# Substitutions in a nanobody against a bacterial DUF4926 domain-containing protein

Target, possibly one domain of the full protein: MKLLDIVALTEDLPEQQLCKGQVGTIVEVYDFENFEVEFVDLQGKTYAVETLSANQVIHLHYQRLSRSTK

Starting nanobody (VHH): EVQLVESGGGLVQPGGSLTLSCAASGFTFIIGAMAWYRQAPGKKRELVAYILSSGRIWYMKSVKGRFTISRDNAKNSVYLQMNSLRAEDTAVYYCAAQRLFEPDLYWGQGTLVTVSS

In silico complex, binder last:
């Protein structure tokens, strides 16, 4: 997970009024397990900013993954 | 066709200033993030600063206080004011843009910044 990755929630966050499947952007990387995520609507307006762990989000991909050939 | 065109790179002495500009054209969608990356020879490309459509700004630690990113959404343009330049800032600087909710970045061709006596 790196800055500006597009992610989706893997679980509901009812205290923050967010639900599984909501899409956000990584806006800060604190470490390999902890990130800040900004959630925006279709007009680009921010409606939430949350600190989330790696297991609370999934990185979104448009295409087949490139495999490591190491 | 989406295009990003950087300008403003050049040779500058340590302590000097440069302003980088990037104009985006061919976009028919909302740009979520605009960013500046840099790549020094033999190193990985690194994020220098970003500015989101919301106005949220981020800087890498080594440039914070010296660089200022700004954005003109009406022109789909992003700027990087670089002050107090150091030899370590020497790199090819790339403009990048991200369509809202799209994982891939659109990239410019890069502009070379050299900080040397």
């Amino acid at each position: 997970m790196k800055l500006l990755d597009i992610v989706a929630l893997t679980e509901d966050l009812p205290e923050q009024q967010l639900c599984k499947g909501q899409v956000g952007t990584i806006v800060e990387v604190y470490d390999f397990e902890n990130f800040e995520v900004e959630f925006v609507d279709l007009q680009g307006k921010t409606y939430a900013v949350e600190t989330l762990s790696a297991n609370q989000v999934i990185h979104l991909h448009y295409q087949r993954l490139s495999r490591s050939t190491k | 066709e989406v295009q990003l065109v950087e300008s403003g790179g050049g040779l500058v002495q340590p302590g000097g200033s440069l302003t980088l500009s990037c104009a985006a054209s061919g976009f028919t969608f909302i740009i979520g993030a605009m960013a500046w990356y840099r790549q020094a020879p033999g190193k990985k490309r690194e994020l220098v600063a970003y500015i989101l459509s919301s106005g949220r700004i981020w800087y890498m630690k080594s440039v914070k206080g010296r660089f200022t990113i700004s954005r003109d959404n009406a022109k789909n343009s992003v700027y990087l004011q670089m002050n107090s330049l150091r030899a370590e800032d020497t790199a090819v600087y790339y403009c990048a843009a991200q369509r809202l909710f799209e994982p891939d970045l659109y990239w410019g061709q890069g502009t070379l910044v050299t900080v040397s006596s």

Both chains are numbered sequentially, without an antibody scheme. The target site combines hydrophobic strand residues (Leu4, Ile6, Val23, Val27, Val40, Val49) with acidic ones (Glu28, Glu36, Glu38). Loops contribute Leu3, Asp41 to Gly44, Thr46, and Leu60 to Tyr62.

All structures and binding outcomes here are computed, and none comes from an assay. Each variant is compared with the parent, the best design up to that point.

## Y50W

Binder Tyr50, in CDR2, becomes tryptophan. The starting design cannot be placed reliably on the target, so all its contacts are unknown. Predicted binding decreases, and the parent is kept. The variant also lacks a dependable pose, though the larger ring may be hard to accommodate.

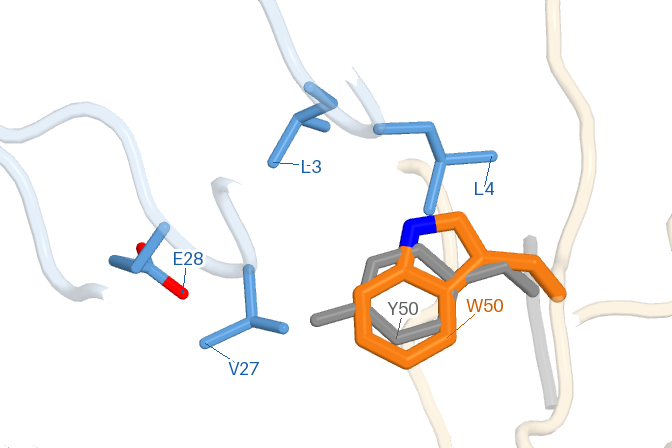
Y50W beside target Leu3, Leu4, Val27 and Glu28, with the old side chain gray, the new one orange and target residues blue. The close-ups each come from a single predicted structure, whose polar contacts are dashed; the text counts only contacts that most of the models share.

## L100I

In CDR3, Leu100 becomes its isomer isoleucine. Binding is expected to persist about unchanged, and leucine stays. Ile100 only grazes target Asp41, Leu42 and Gly44, so moving the branch point appears to add little.

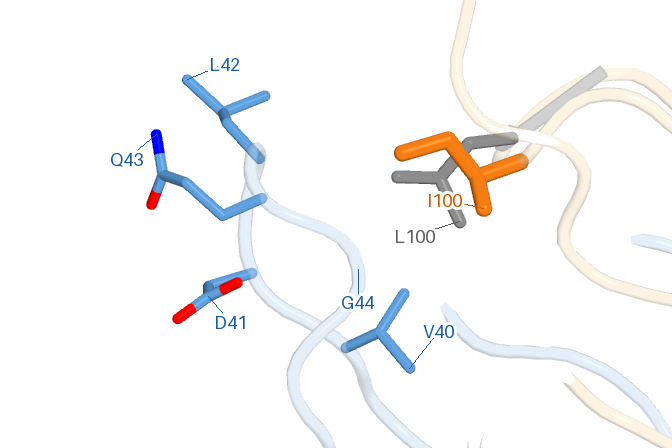
L100I with target residues Val40 to Gly44.

## A33L

Leucine replaces the small Ala33 of CDR1. The target is predicted to be engaged less well than by the parent, which is retained. Crowding is a possible cause, but no reliable pose supports it.

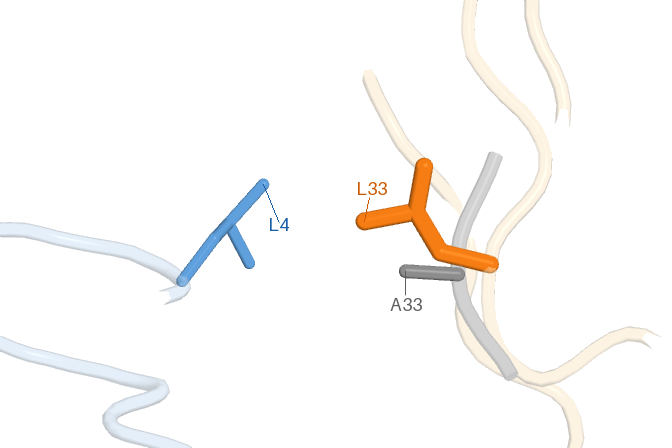
A33L with target Leu4.

## R56G

Arg56 in CDR2 becomes glycine. Predicted affinity goes down, so arginine stays. The contacts remain uncertain, but losing a positive charge plausibly matters at a site bearing several glutamates.

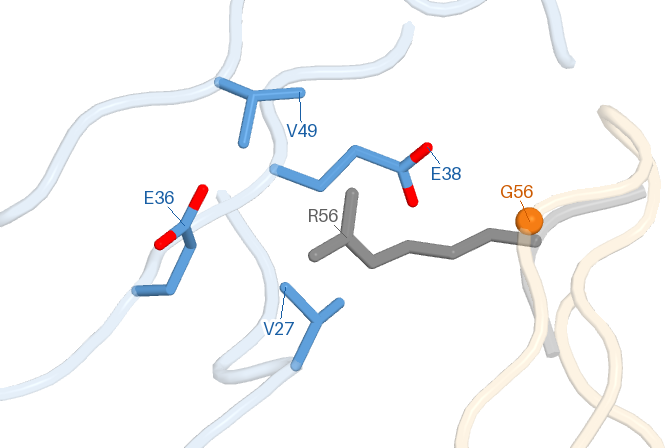
R56G with target Val27, Glu36, Glu38 and Val49.

## I30L

Ile30 in CDR1 becomes leucine. The substitution is modelled as roughly neutral for binding and is not adopted. Leu30 rests against target Gln43, a contact that either isomer could probably supply.

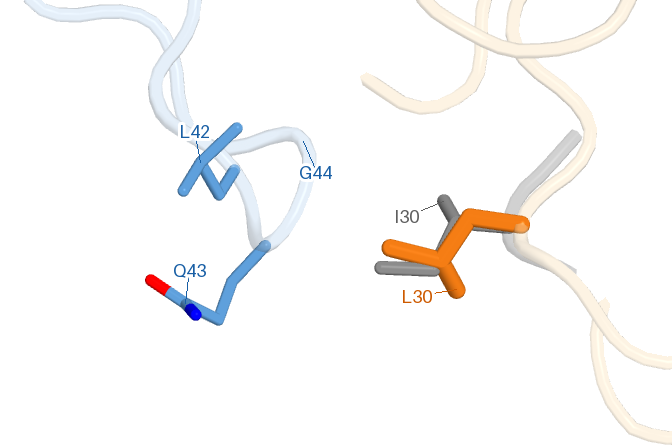
I30L with target Leu42, Gln43 and Gly44.

## S53T

Threonine replaces Ser53 in CDR2, adding a methyl group and keeping the hydroxyl. Computed binding shows essentially no change, and the parent stands. The pose remains unresolved, and the addition may be too small to matter.

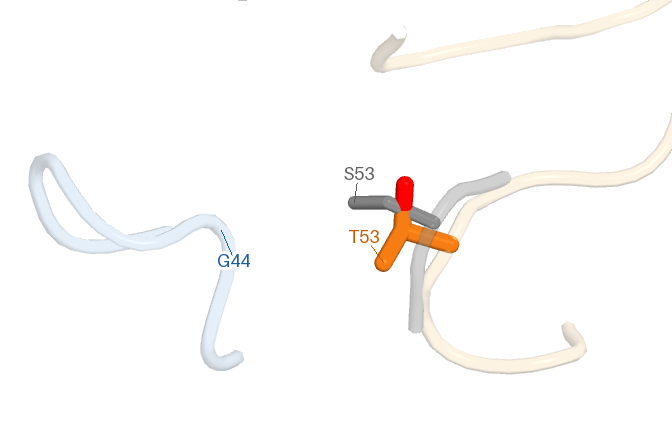
S53T with target Gly44.

## L52E

Leu52 in CDR2 becomes glutamate. Binding is expected to weaken, so leucine is retained. No contacts can be assigned, although exchanging a hydrophobic group for a carboxylate may suit this nonpolar and acidic site poorly.

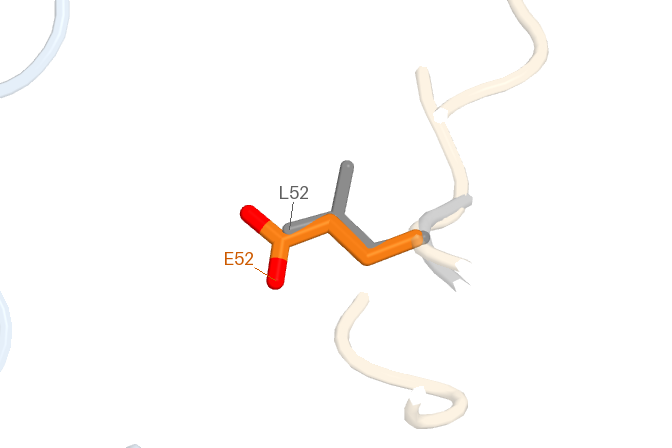
L52E with the parent laid onto the variant's pose, and no target residue close enough to draw.

## F101P

Phe101 in CDR3 becomes proline, which removes the aromatic ring and restricts the backbone. The target is predicted to be engaged about as well as by the parent, and phenylalanine stays. Neither design has a settled pose, so contacts cannot explain this tolerance.

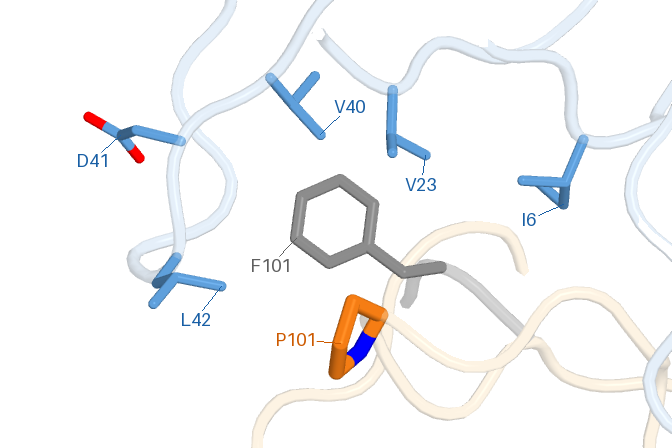
F101P with target Ile6, Val23, Val40, Asp41 and Leu42.

## F101A

The same binder residue, Phe101, is shortened to alanine. Predicted affinity stays about the same, and the parent is kept. Ala101 makes only faint contact with target Ile6 and Val23. Losing the ring may cost little in a parent whose own placement is poorly defined.

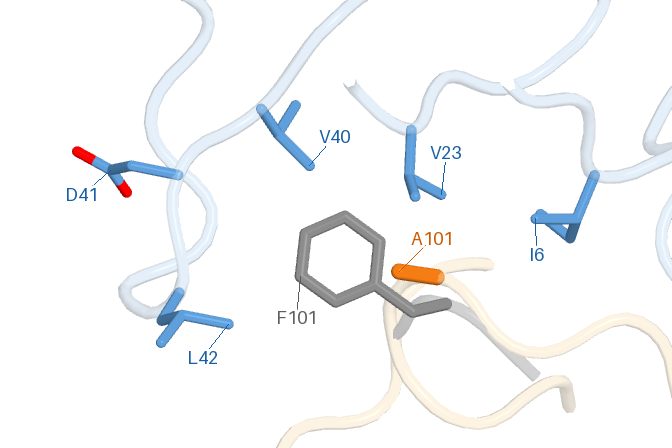
F101A with target Ile6, Val23, Val40, Asp41 and Leu42.

## L100G

Glycine replaces Leu100 in CDR3. The substitution is a setback for modelled binding and is set aside. The variant's placement is uncertain, but since isoleucine is tolerated, the position may need hydrophobic bulk or a backbone less flexible than glycine's.

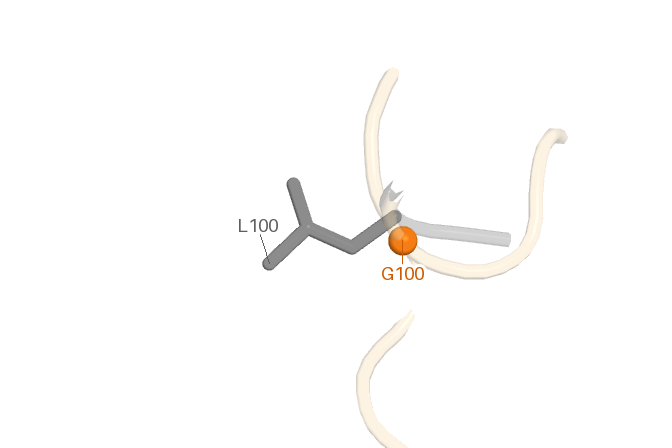
L100G with the parent laid onto the variant's pose, and no target residue close enough to draw.

## Y50F

Binder Tyr50 becomes phenylalanine, losing only its hydroxyl. Computed binding is essentially unchanged, and tyrosine stays. Phe50 lies against target Leu3 and Leu4. Taken with the tryptophan result, this suggests that a six-membered ring fits these leucines and that the hydroxyl is dispensable in this parent.

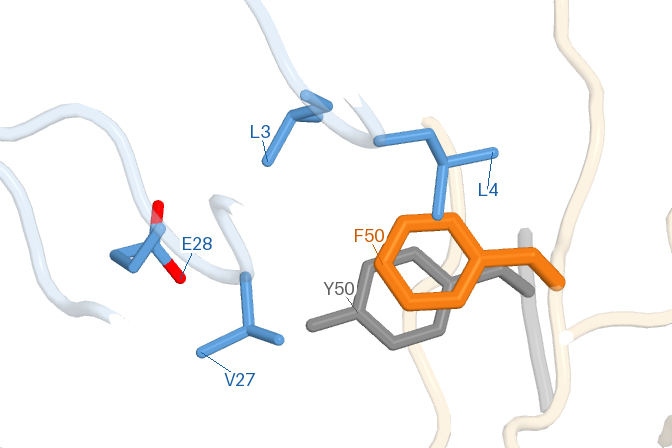
Y50F with target Leu3, Leu4, Val27 and Glu28.

## S53I

Isoleucine replaces the small, polar Ser53 of CDR2. Binding is expected to strengthen, and this variant becomes the parent. Ile53 sits against target Gly44, whose lack of a side chain leaves the loop backbone accessible. Since threonine makes little difference, the gain probably depends on the longer reach or wholly nonpolar surface of isoleucine.

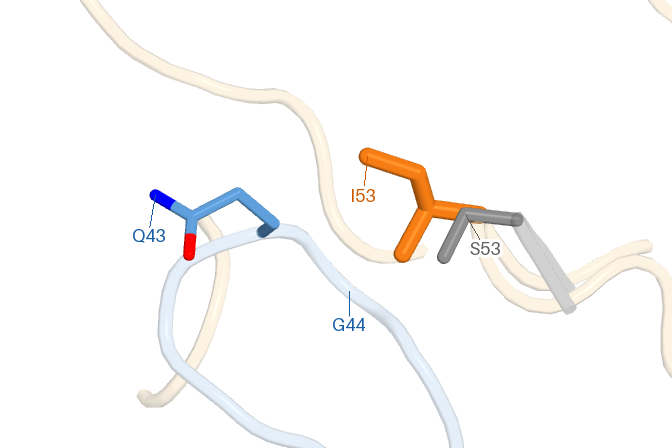
S53I with target Gln43 and Gly44.

## F101G

Binder Phe101 becomes glycine. In the parent, which now carries S53I, its ring contacts target Val23, Val40 and Leu42, and a backbone hydrogen bond links it to target Tyr62. The target is predicted to be engaged less well than by the parent, so phenylalanine is retained.

Gly101 merely brushes target Ile6 and Val23. New contacts from binder Ile30 to target Gln43 and from binder Leu100 to target Val40 apparently do not compensate. The tolerance for alanine and proline belongs to a different parent, so the ring may matter more once Ile53 is present. Glycine may also loosen the loop.

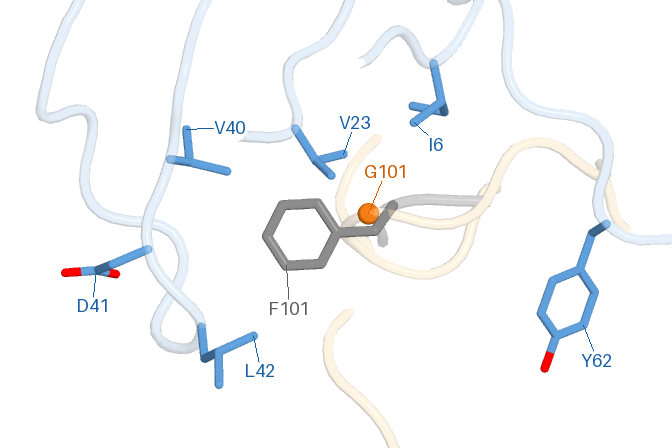
F101G with target Ile6, Val23, Val40 to Leu42, and Tyr62.

## D104Y

Asp104 in CDR3, in marginal contact with target Gln63, becomes tyrosine. Predicted affinity goes up, and D104Y is carried forward with S53I. Tyr104 has no persistent target partner, and binder Glu102 loses its contact with target Tyr62, so the contacts do not explain the gain. One possibility is that removing a negative charge helps against an acidic site.

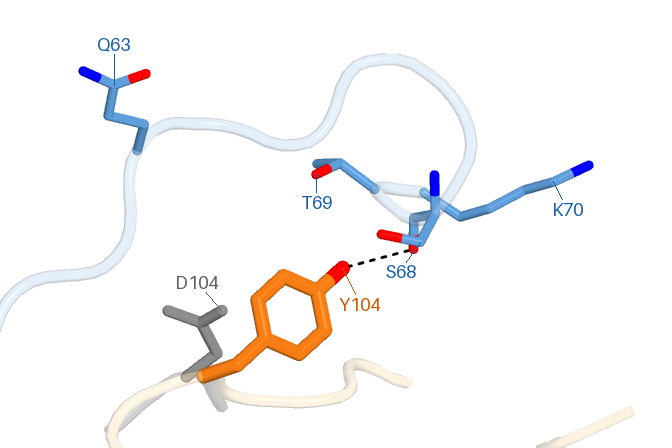
D104Y with target Gln63, Ser68, Thr69 and Lys70.

## F101L

Leucine replaces binder Phe101, which still covers target Val23, Val40 and Leu42. The substitution is roughly neutral for modelled binding, and the parent stands. Leu101 keeps the contacts with both valines, while binder Leu100 picks up target Leu42 and Gly44. The two leucines appear to share coverage of the hydrophobic patch, so an aromatic ring may not be essential.

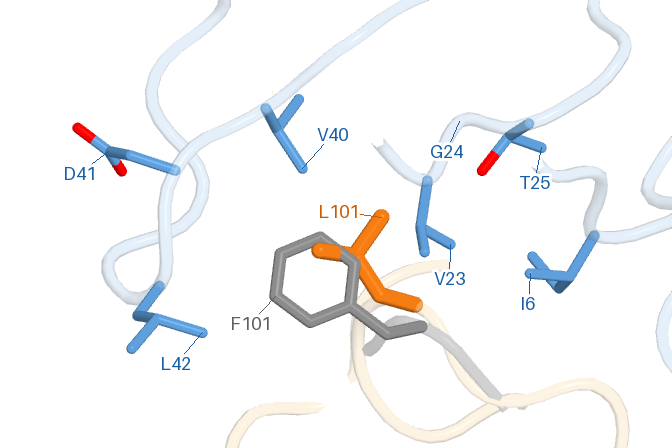
F101L with target Ile6, Val23 to Thr25, and Val40 to Leu42.

## Y104L

Binder Tyr104, which has no stable target contact in the parent, becomes leucine. Computed binding shows no clear change, and tyrosine stays. Leu104 leans on target Tyr62. The similar performance of two different uncharged side chains fits the idea that removing aspartate matters more than adding a ring.

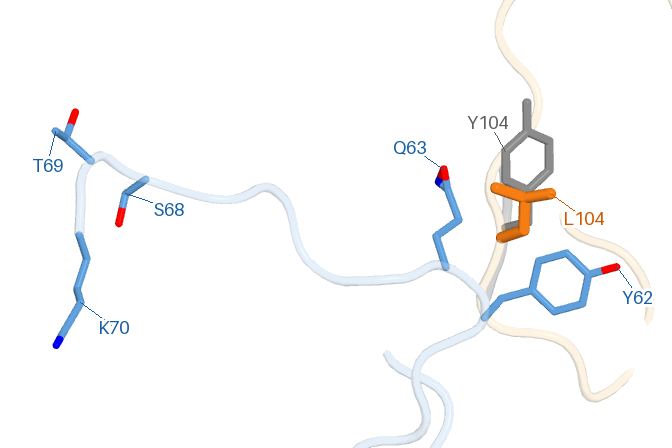
Y104L with target Tyr62, Gln63, Ser68, Thr69 and Lys70.

## F101E

Glutamate replaces binder Phe101, the partner of target Val23, Val40 and Leu42. Binding is expected to weaken, and the parent is kept. Glu101 retains only the contact with Val23. A carboxylate probably covers this nonpolar patch poorly and is costly to withdraw from water.

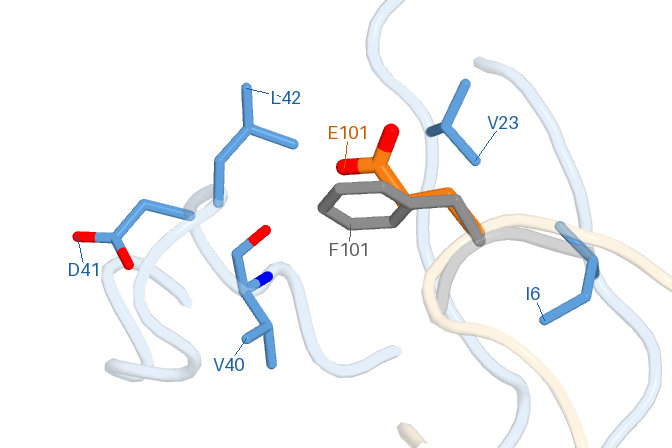
F101E with target Ile6, Val23, Val40, Asp41 and Leu42.

## F29S

Phe29 in CDR1, which makes no lasting contact with the target, becomes serine. The target is predicted to be engaged better than by the parent, and the substitution is adopted. Ser29 also lacks a steady partner, but its neighbour Ile30 now rests on target Gln43. The effect is probably indirect, with the smaller residue letting CDR1 settle differently.

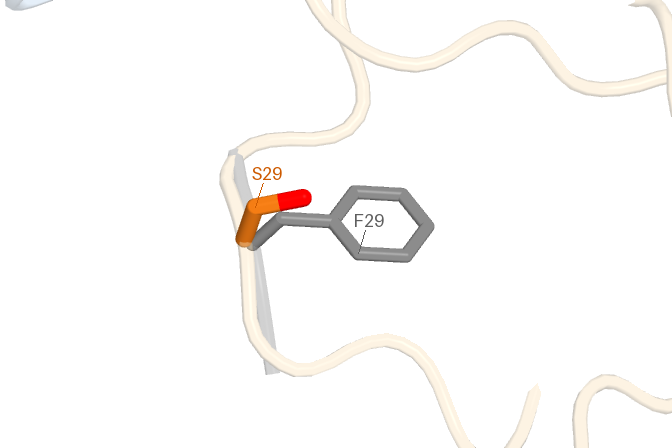
F29S, with no target residue close enough to draw.

## The resulting design

The best design combines S53I, D104Y and F29S: EVQLVESGGGLVQPGGSLTLSCAASGFTSIIGAMAWYRQAPGKKRELVAYILISGRIWYMKSVKGRFTISRDNAKNSVYLQMNSLRAEDTAVYYCAAQRLFEPYLYWGQGTLVTVSS

Its predicted binding is far better than that of the starting nanobody, and its interface is modelled with confidence.

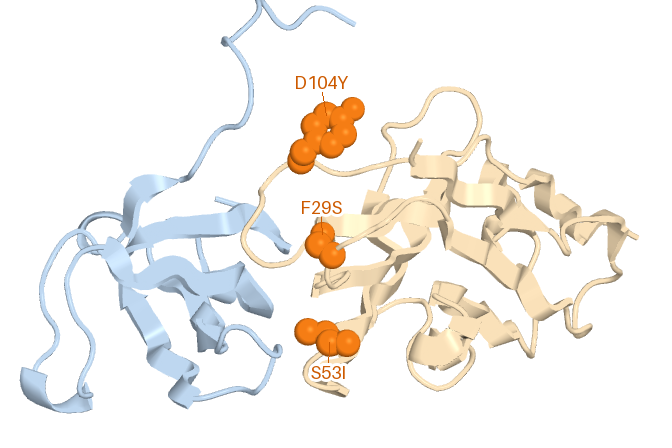
The whole final complex, with the target pale blue, the binder pale orange and the side chains from F29S, S53I and D104Y as orange spheres.

## What the predictions favor

The predictions favor hydrophobic coverage by CDR3. Binder Phe101 spans target Val23, Val40 and Leu42, and binder Leu100 adds to the contact with Val40. Leucine at 101 and isoleucine at 100 are tolerated in the parents where they are tried. Binder Pro103 meets target Ile6 and Leu60 to Tyr62, while binder Gln98 touches Ile6 and hydrogen-bonds to the backbone of target Leu4. Position 104 favors an uncharged residue over aspartate, and its tyrosine reaches target Tyr62 in the final model.

Around CDR2, the favored surface mixes nonpolar contacts with partners for the target's acids. Binder Tyr50 lies on target Leu3, Leu4 and Val27 and hydrogen-bonds to the Val27 backbone, with binder Leu47 and Trp58 also covering Leu3. Binder Arg56 forms a salt bridge with target Glu36, and binder Ser54 hydrogen-bonds to target Glu38. At the target's Gln43 and Gly44, the models favor branched hydrophobic residues at binder positions 30 and 53, with serine preferred to phenylalanine at 29.

The predictions argue against glycine at binder positions 56, 100 or 101, glutamate at 52 or 101, and the added bulk of leucine at 33 or tryptophan at 50.